The target is RNA 2',3'-cyclic phosphodiesterase from Tibeticola.

Target sequence: MAAHARSDPSPVPPSPDTSPPTRRLFIALWPDGRTRSALRARQALGAWPRGVRLVDAAQLHLTLHYLGAVHESELPRWIRRLKVACTLFDLEGDRYALWPHGIAVWMPVAVPEGLLTLHQRLADRIVAAGHRVDPRPFQPHVTLARRAQAAALPPPRGARGVHWAVRGYALVESCSSAQGVFYRVLHRYRCTPP

Starting minibinder: MKKSTLEKLEELEKIVKEILEEFEEGKKGLEEKSKKAVERYLEIADRDSGLNPGSEDLFLAKGEIKDNEEAEDTMKFLLDTVQEAIEIAKKR

Modelled complex:
Amino acid sequence: MAAHARSDPSPVPPSPDTSPPTRRLFIALWPDGRTRSALRARQALGAWPRGVRLVDAAQLHLTLHYLGAVHESELPRWIRRLKVACTLFDLEGDRYALWPHGIAVWMPVAVPEGLLTLHQRLADRIVAAGHRVDPRPFQPHVTLARRAQAAALPPPRGARGVHWAVRGYALVESCSSAQGVFYRVLHRYRCTPP
Amino acid sequence: MKKSTLEKLEELEKIVKEILEEFEEGKKGLEEKSKKAVERYLEIADRDSGLNPGSEDLFLAKGEIKDNEEAEDTMKFLLDTVQEAIEIAKKR
């Protein structure tokens, strides 16, 4: 390993940590580069006053389930548990809404059966493991901006809306750093043709 | 006796309401107090995956608080989130 710095040299690395670390996890549809570019392009059509926090293109996603703080030692078990049958489906459209507290969202015009089935299969695995799932109706969406109470949302473009060919889902970690929050994909799961 | 999730949420609701009253009274410098209230909610929600209303958006919003106005907006968001989580916990 490299030599230590001086002004605040790290102490000698501690003995193996006896407290089990946790990792903040969620399951999401994670856009590929083409889909990210399409969502970013639609986001750019909004009128976002000063103070709005646009979601960075790298952070755009559609959450399926929140898992919360998971002990790191349980991570391999969770990765196996969350592998469910998933068929390919497309998300189509260009709907926007301003949700309470300035949350601006993109939504598909319809929710395909494949998405509802995937969401339910994952929910069943989470419940079987003794965890809870959000009991509210599933509302698939991509958050585009926060603090957007005064924004003018992107105009819908009909057939020129976002097309998202969904090929899989991901287990994602929400990480904190001095530079803010970032996401790390821990595992990707593939869907197969019907 | 260990406090239930519902008791923890109800205590937090009171704290958030008190912070919002301070904002209405024109008090400044409430950024750190507001961040701590969000952190408390996230601690509760991170241990109870069924209480997910707003967790991701609140986590991001906390890190973005730069001034009193953003802190107040975040506390309004947190209040509604905590109240929704209370209703979820009551129905269990």
């Amino acid at each position: 390993m490299a030599a230590h710095a001086r002004s605040d040299p790290s102490p000698v690395p501690p003995s193996p940590d006896t407290s089990p670390p946790t990792r903040r996890l969620f399951i999401a549809l994670w856009p590929d580069g083409r889909t990210r570019s399409a969502l970013r392009a639609r986001q750019a059509l909004g009128a976002w006053p000063r103070g709005v926090r646009l979601v960075d293109a790298a952070q755009l996603h559609l959450t399926l389930h929140y898992l919360g703080a998971v002990h790191e030692s349980e991570l391999p078990r969770w990765i196996r548990r969350l592998k469910v049958a998933c068929t390919l489906f497309d998300l189509e459209g260009d709907r926007y809404a301003l949700w309470p507290h300035g949350i601006a969202v993109w939504m598909p015009v319809a929710v395909p059966e494949g998405l509802l089935t995937l969401h339910q299969r994952l929910a069943d695995r989470i419940v079987a493991a003794g965890h809870r799932v959000d009991p509210r109706p599933f509302q698939p969406h991509v958050t585009l901006a926060r603090r957007a109470q005064a924004a003018a949302l992107p105009p819908p473009r009909g057939a020129r809306g976002v097309h998202w060919a969904v090929r899989g889902y991901a287990l994602v970690e929400s990480c904190s750093s001095a530079q803010g929050v970032f996401y790390r994909v821990l595992h990707r799961y593939r869907c197969t043709p019907p | 006796m260990k406090k239930s999730t519902l008791e923890k949420l109800e205590e937090l609701e009171k704290i958030v309401k008190e912070i919002l009253e301070e904002f209405e009274e024109g008090k400044k410098g409430l950024e750190e107090k507001s961040k701590k209230a969000v952190e408390r909610y996230l601690e509760i929600a991170d241990r109870d995956s069924g209480l997910n209303p707003g967790s991701e958006d609140l986590f991001l919003a906390k890190g973005e608080i730069k001034d009193n106005e953003e802190a107040e907006d975040t506390m309004k968001f947190l209040l509604d989130t905590v109240q929704e989580a209370i209703e979820i916990a009551k129905k269990r």

Every structure and outcome here is a computed prediction, and no binding was measured.

## Candidate 1

Binder Asn52, in helix 3, rests against target Tyr66, loop residue Ile65 grazes Arg147, and Ile88, in helix 4, lies on Pro135 and Arg136. What do Asn52→Lys, Ile65→Asp and Ile88→Met do?

Result: They are predicted to weaken binding. Asp65 gains a salt bridge to target Arg147 and the other two keep their partners. Binder Ser55 leaves Tyr66, but the contacts offer no clear explanation.

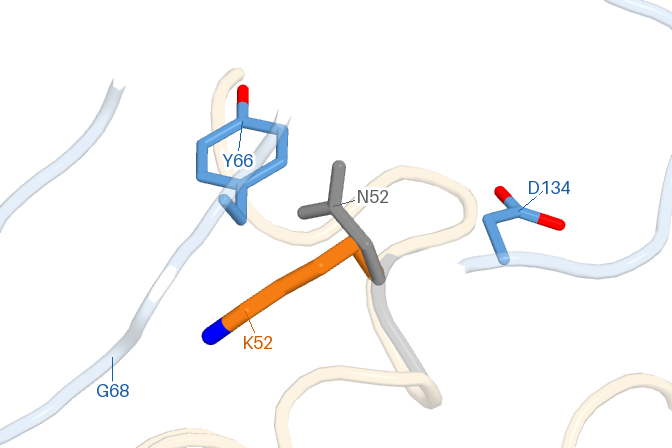
Asn52→Lys near Tyr66, with the old side chain gray, the new one orange and target residues blue. Each close-up shows one of several predicted models, with close polar atoms joined by dashes; only those that persist from model to model count as bonds in the text.

## Candidate 2

In helix 4, Glu70 forms a salt bridge with target Arg53 and touches Arg147, while Asp80 hydrogen-bonds to His101. Ala45, in helix 2, brushes target Tyr66. How do Ala45→Ile, Glu70→Gln and Asp80→Asn fare?

Result: This is a much poorer predicted binder. Ile45 finds no lasting partner and Asn80 keeps His101. Neutral Gln70 loses the salt bridge, a likely cost among these arginines.

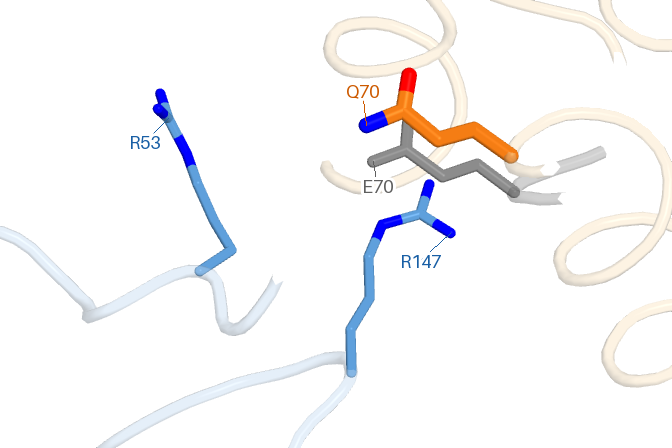
Glu70→Gln beside target Arg53 and Arg147.

## Candidate 3

In helix 3, Ser49 contacts target Leu67 and Arg132, and Phe59 sits against Arg24, Ser174 and Val181. Phe77, in helix 4, covers target His101. What follows from Ser49→Asp, Phe59→Gln and Phe77→Asp?

Result: Affinity is expected to fall sharply. Asp49 and Gln59 make new hydrogen bonds, but Asp77 nearly loses target His101. Those bonds probably cannot replace the packing of two aromatic rings.

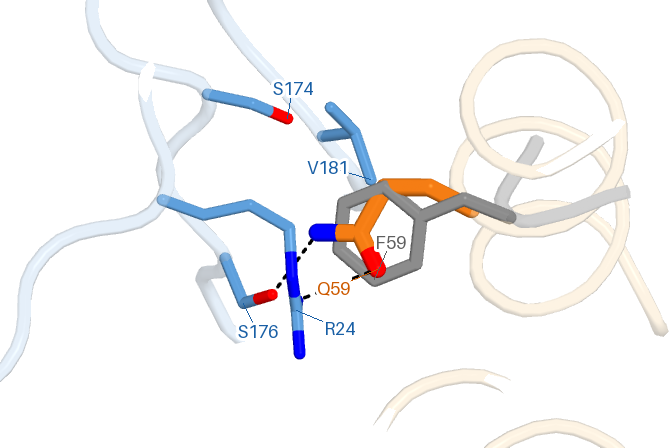
Phe59→Gln among target Arg24, Ser174, Ser176 and Val181.

## Candidate 4

Glu64, in helix 3, touches target Arg53 and pairs with Arg146, while the binder's terminal Arg92 lies near target Arg132. What happens with Glu64→Lys and Arg92→Tyr, plus Ser49→Thr beside target Leu67?

Result: The mutations are predicted to diminish binding greatly. Thr49 keeps its contacts and Tyr92 moves to target Pro135. Lys64 loses the salt bridge and brings positive charge to Arg53, the likeliest problem.

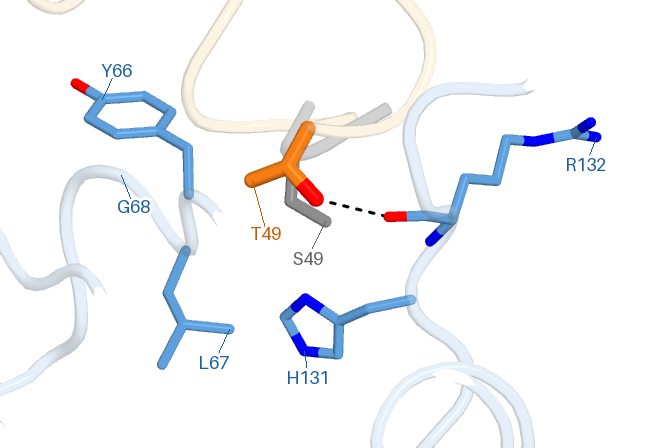
Ser49→Thr near target Leu67 and Arg132.

## Candidate 5

In helix 3, Glu56 meets target Phe26 and Thr63, and Leu60 leans on Arg146 and Val181. How does the binder take Glu56→Ser and Leu60→Gln, with Glu64→Lys by target Arg53 and Ile88→Ala by Pro135?

Result: Predicted binding is far weaker, and no reliable bound arrangement emerges. Removing two negative charges may be too costly on this arginine-rich surface.

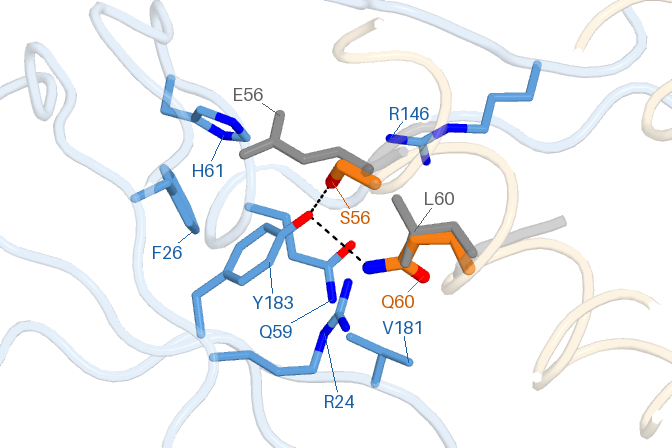
Leu60→Gln and Glu56→Ser, with target Phe26, Arg146 and Val181.

## Candidate 6

Asp46, in helix 2, pairs with target Arg24 and hydrogen-bonds to Tyr66 and Ala69. Lys76, in helix 4, skims target His101. What about Asp46→Glu and Lys76→Asn, with Phe59→Tyr by target Val181 and Glu64→Gln by Arg146?

Result: The candidate is expected to reduce affinity. Glu46 keeps the salt bridge but loses both hydrogen bonds, Tyr59 leaves target Ser174, and Gln64 cannot pair with Arg146. Asn76 changes little. Even conservative swaps seem to disturb the fit.

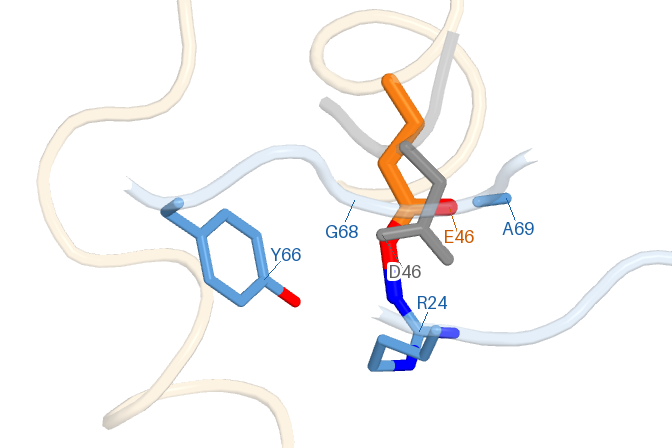
Asp46→Glu near target Arg24, Tyr66 and Ala69.

## Candidate 7

Binder Pro53, in helix 3, touches target Arg136. Glu64 contacts target Arg53, which the binder's loop residue Lys66 just reaches. Where do Pro53→Glu, Glu64→Trp and Lys66→Trp lead?

Result: They give a poorer predicted binder. Both tryptophans lie against target arginines, but binder positions 64 and 70 lose salt bridges, and Glu53 approaches the like-charged target Asp134. Added packing apparently does not offset the poorer charge match.

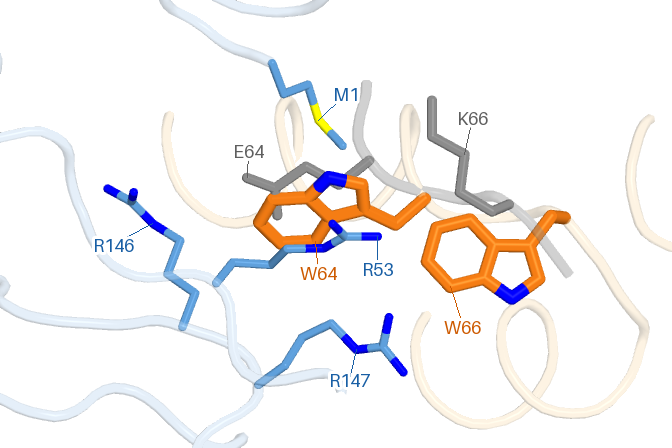
Glu64→Trp and Lys66→Trp against target Arg53, Arg146 and Arg147.

## Candidate 8

Asp46, Glu56 and Glu64 bond to target Arg24, Thr63 and Arg146, respectively. What is the effect of Asp46→Ile, Glu56→Thr and Glu64→Asp?

Result: They are predicted to weaken binding severely, and the binder's placement becomes too uncertain to read contacts. Removing two acids and shortening a third plausibly loosens several anchors at once.

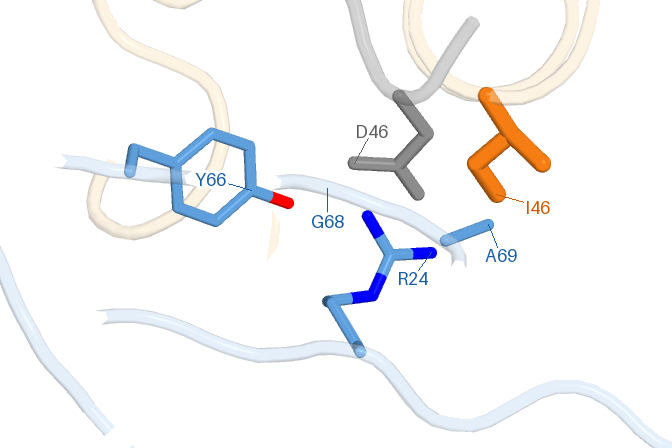
Asp46→Ile, with target Arg24, Tyr66 and Ala69.

## Candidate 9

Glu70 and Glu84, in helix 4, pair with target Arg53 and Arg136. Ile88 touches target Pro135 and Arg136, and Arg92 touches Arg132. How do Glu70→Tyr, Glu84→Tyr, Ile88→His and Arg92→Trp compare?

Result: Expected affinity drops. All four rings touch the target, but both salt bridges disappear, again suggesting that these arginines prefer acids.

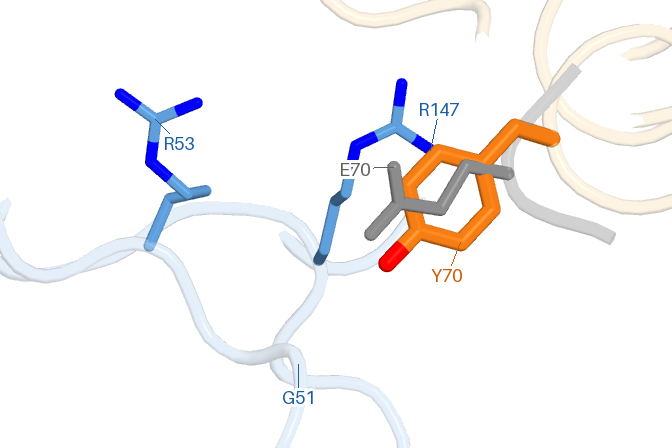
Glu70→Tyr beside target Arg53 and Arg147.

## Candidate 10

Gly50, in helix 3, skirts the target's Arg132–Pro135 loop. Leu60 contacts target Arg146 and Val181, Ile65 grazes Arg147, and Ile88 meets Pro135. What comes of Gly50→Gln, Leu60→Asp, Ile65→Trp and Ile88→Trp?

Result: This candidate is predicted to diminish binding substantially. Asp60 gains a salt bridge to target Arg146, but Trp65 has no stable partner. Gln50 and Trp88 shift to target Gly130 and Arg132, and binder Asp48 loses its Arg132 salt bridge. The added bulk may disturb that loop.

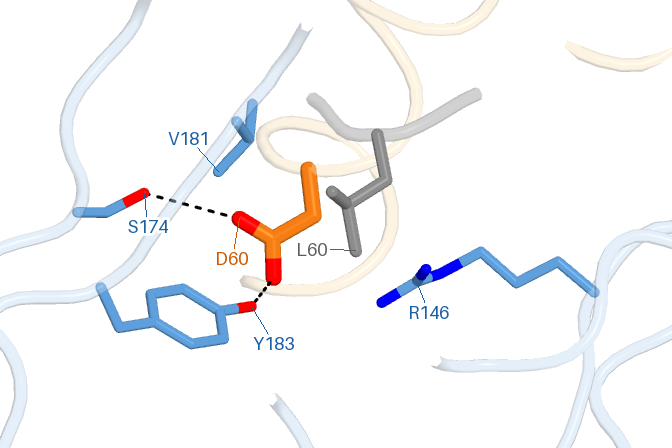
Leu60→Asp among target Arg146, Ser174, Val181 and Tyr183.

## Candidate 11

Binder Pro53 rests on target Arg136, Glu56 contacts Phe26 and Thr63, and Phe77 covers His101. What do Pro53→Gly, Glu56→Asp and Phe77→Met bring?

Result: They are predicted to boost binding, and all three carry forward in the best design so far. Gly53 makes a backbone hydrogen bond to target Asp134, and Met77 keeps His101. Asp56 pairs with target Arg24 and hydrogen-bonds to Ser174 and Tyr183. These polar links may help, though no mutation is tested alone.

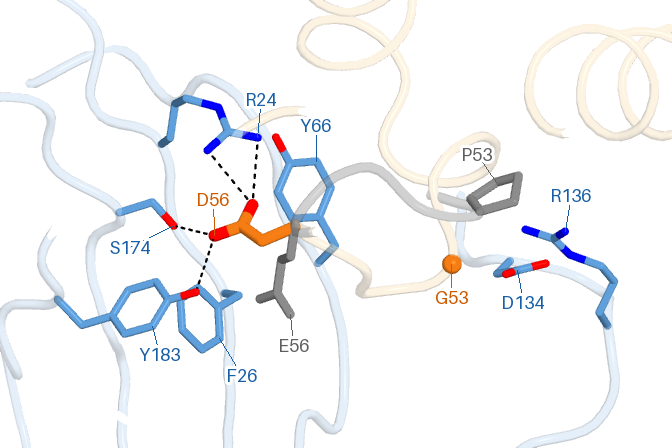
Glu56→Asp and Pro53→Gly, with target Arg24, Asp134, Ser174 and Tyr183.

## Candidate 12

Leu42, in helix 2, and Gly54, in helix 3, lightly touch target Arg24 and Thr63, respectively. Asp46 and Phe59 both contact target Arg24. How do Leu42→Trp, Asp46→Tyr, Gly54→His and Phe59→Tyr perform?

Result: Predicted binding is weaker than for the best design so far. Trp42 and His54 add packing, but Tyr46 forfeits the salt bridge and Tyr59 leaves target Ser174 and Val181. Those losses probably outweigh the gains.

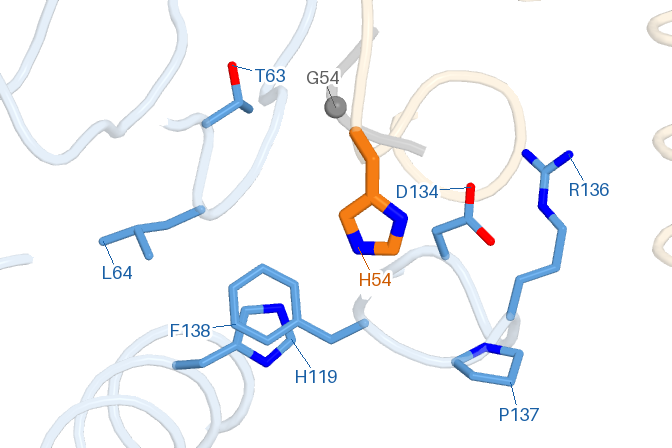
Gly54→His near target Asp134 and Phe138.

## Candidate 13

Leu60 and Glu64 both touch target Arg146. In helix 4, Asp73 grazes target Arg147 and Gln149, and Met77 lies on His101. What happens with Leu60→Phe, Glu64→Arg, Asp73→Glu and Met77→Glu?

Result: This is a far poorer predicted binder. Phe60 and Glu77 keep their partners, and Glu73 hydrogen-bonds to target Gln149. Arg64 loses the salt bridge and faces target Arg53, so repulsion is again a suspect.

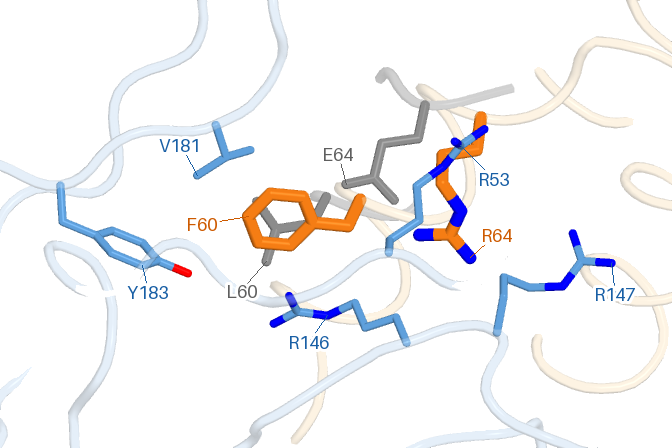
Leu60→Phe and Glu64→Arg, with target Arg53, Arg146 and Val181.

## Candidate 14

Along helix 3, Asp56 pairs with target Arg24, Asp57 touches Ile103, and Leu60 meets Arg146 and Val181. Binder Gly63 has no regular partner. What do Asp56→Glu, Asp57→Gln, Leu60→Glu and Gly63→Ser do?

Result: They are predicted to strengthen binding, and this candidate becomes the best design so far. Restored Glu56 hydrogen-bonds to target His61 and Thr63, and Gln57 to Thr143 and Arg146, while Ser63 brushes Val181. Glu60 keeps leucine's packing, pairs with target Arg146 and hydrogen-bonds to Tyr183. Its combination of length and charge may help, since the shorter Asp60 lacks the packing on Arg146.

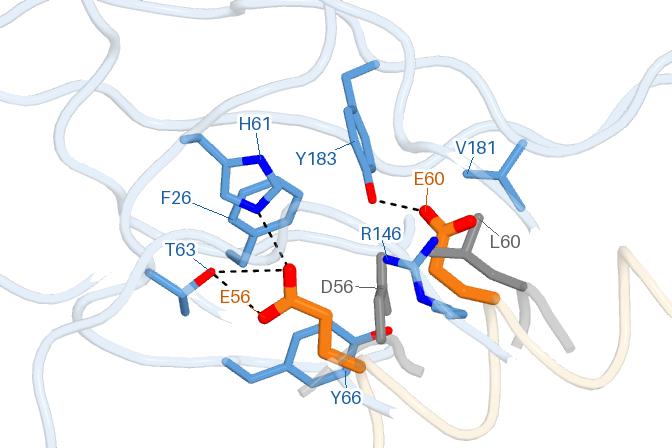
Asp56→Glu and Leu60→Glu, with target His61, Thr63, Arg146 and Tyr183.

## Candidate 15

Glu64 pairs with target Arg146, Glu70 now with both Arg53 and Arg147, and Ile88 touches Pro135 and Arg136. How do Glu64→Met, Glu70→Asn and Ile88→Ala fare?

Result: They are expected to reduce affinity greatly. Ala88 keeps its partners, but Met64 offers only packing and Asn70 hardly reaches target Arg147. The lost salt bridges are the probable cause.

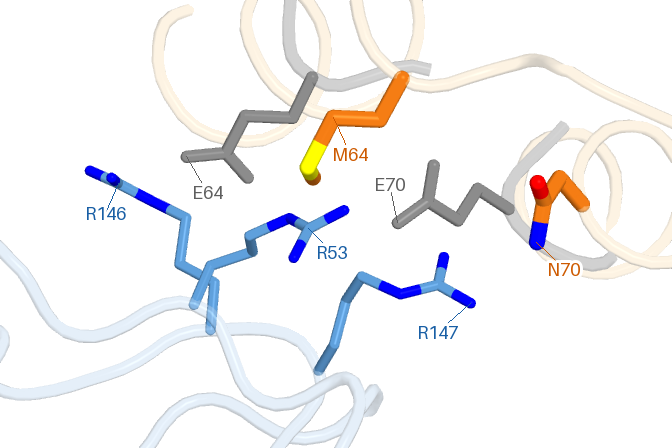
Glu64→Met and Glu70→Asn near target Arg53, Arg146 and Arg147.

## Candidate 16

Glu56 bonds to target His61 and Thr63, Phe59 sits on Arg24, Ser174 and Val181, Lys66 touches Arg53, and Glu84 pairs with Arg136. What follows from Glu56→Met, Phe59→Leu, Lys66→Gln and Glu84→Asp?

Result: The mutations are predicted to diminish binding. Asp84 keeps its salt bridge, but Leu59 leaves target Ser174 and Gln66 withdraws from Arg53. Met56 trades hydrogen bonds for aromatic neighbors, probably a poor exchange.

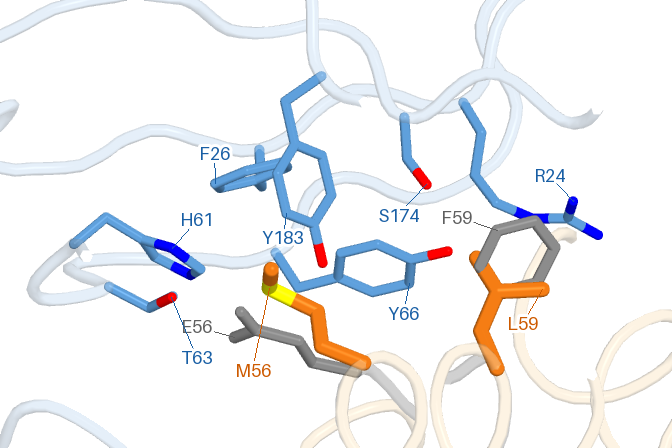
Glu56→Met and Phe59→Leu, with target Phe26, His61, Thr63 and Ser174.

## What the target wants

Candidate 14 is the best overall, a far better predicted binder than the start. It carries Pro53→Gly, Asp57→Gln, Leu60→Glu, Gly63→Ser and Phe77→Met.

Final sequence: MKKSTLEKLEELEKIVKEILEEFEEGKKGLEEKSKKAVERYLEIADRDSGLNGGSEQLFEAKSEIKDNEEAEDTMKMLLDTVQEAIEIAKKR

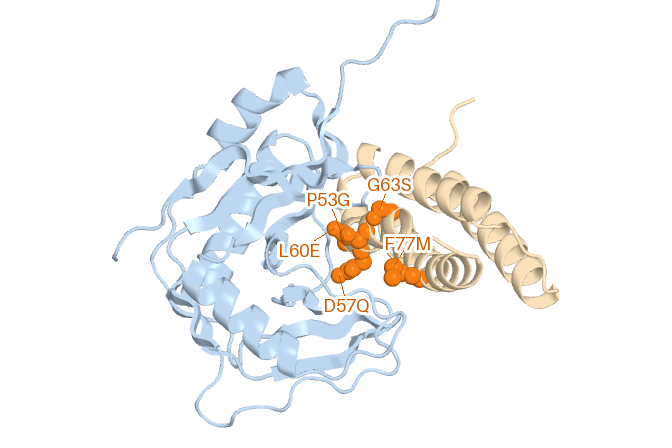
The final complex, with the target pale blue, the binder pale orange and changed side chains as orange spheres.

The predictions favor acids facing the target's arginines: binder Asp46 at Arg24, Glu60 and Glu64 at Arg146, Glu70 at Arg53 and Arg147, and Glu84 at Arg136. They also favor hydrogen bonding from an acid at binder position 56 and from Gln57. For packing, they favor Phe59 against target Arg24, Ser174 and Val181, Met77 against His101, and Ile88 against Pro135 and Arg136.

The predictions argue against positive charge at binder position 64, neutralizing positions 46, 56, 64 or 70, and replacing Phe59, even with tyrosine. Bulky rings are no apparent substitute for salt bridges. Because mutations always come in groups, each preference remains an inference.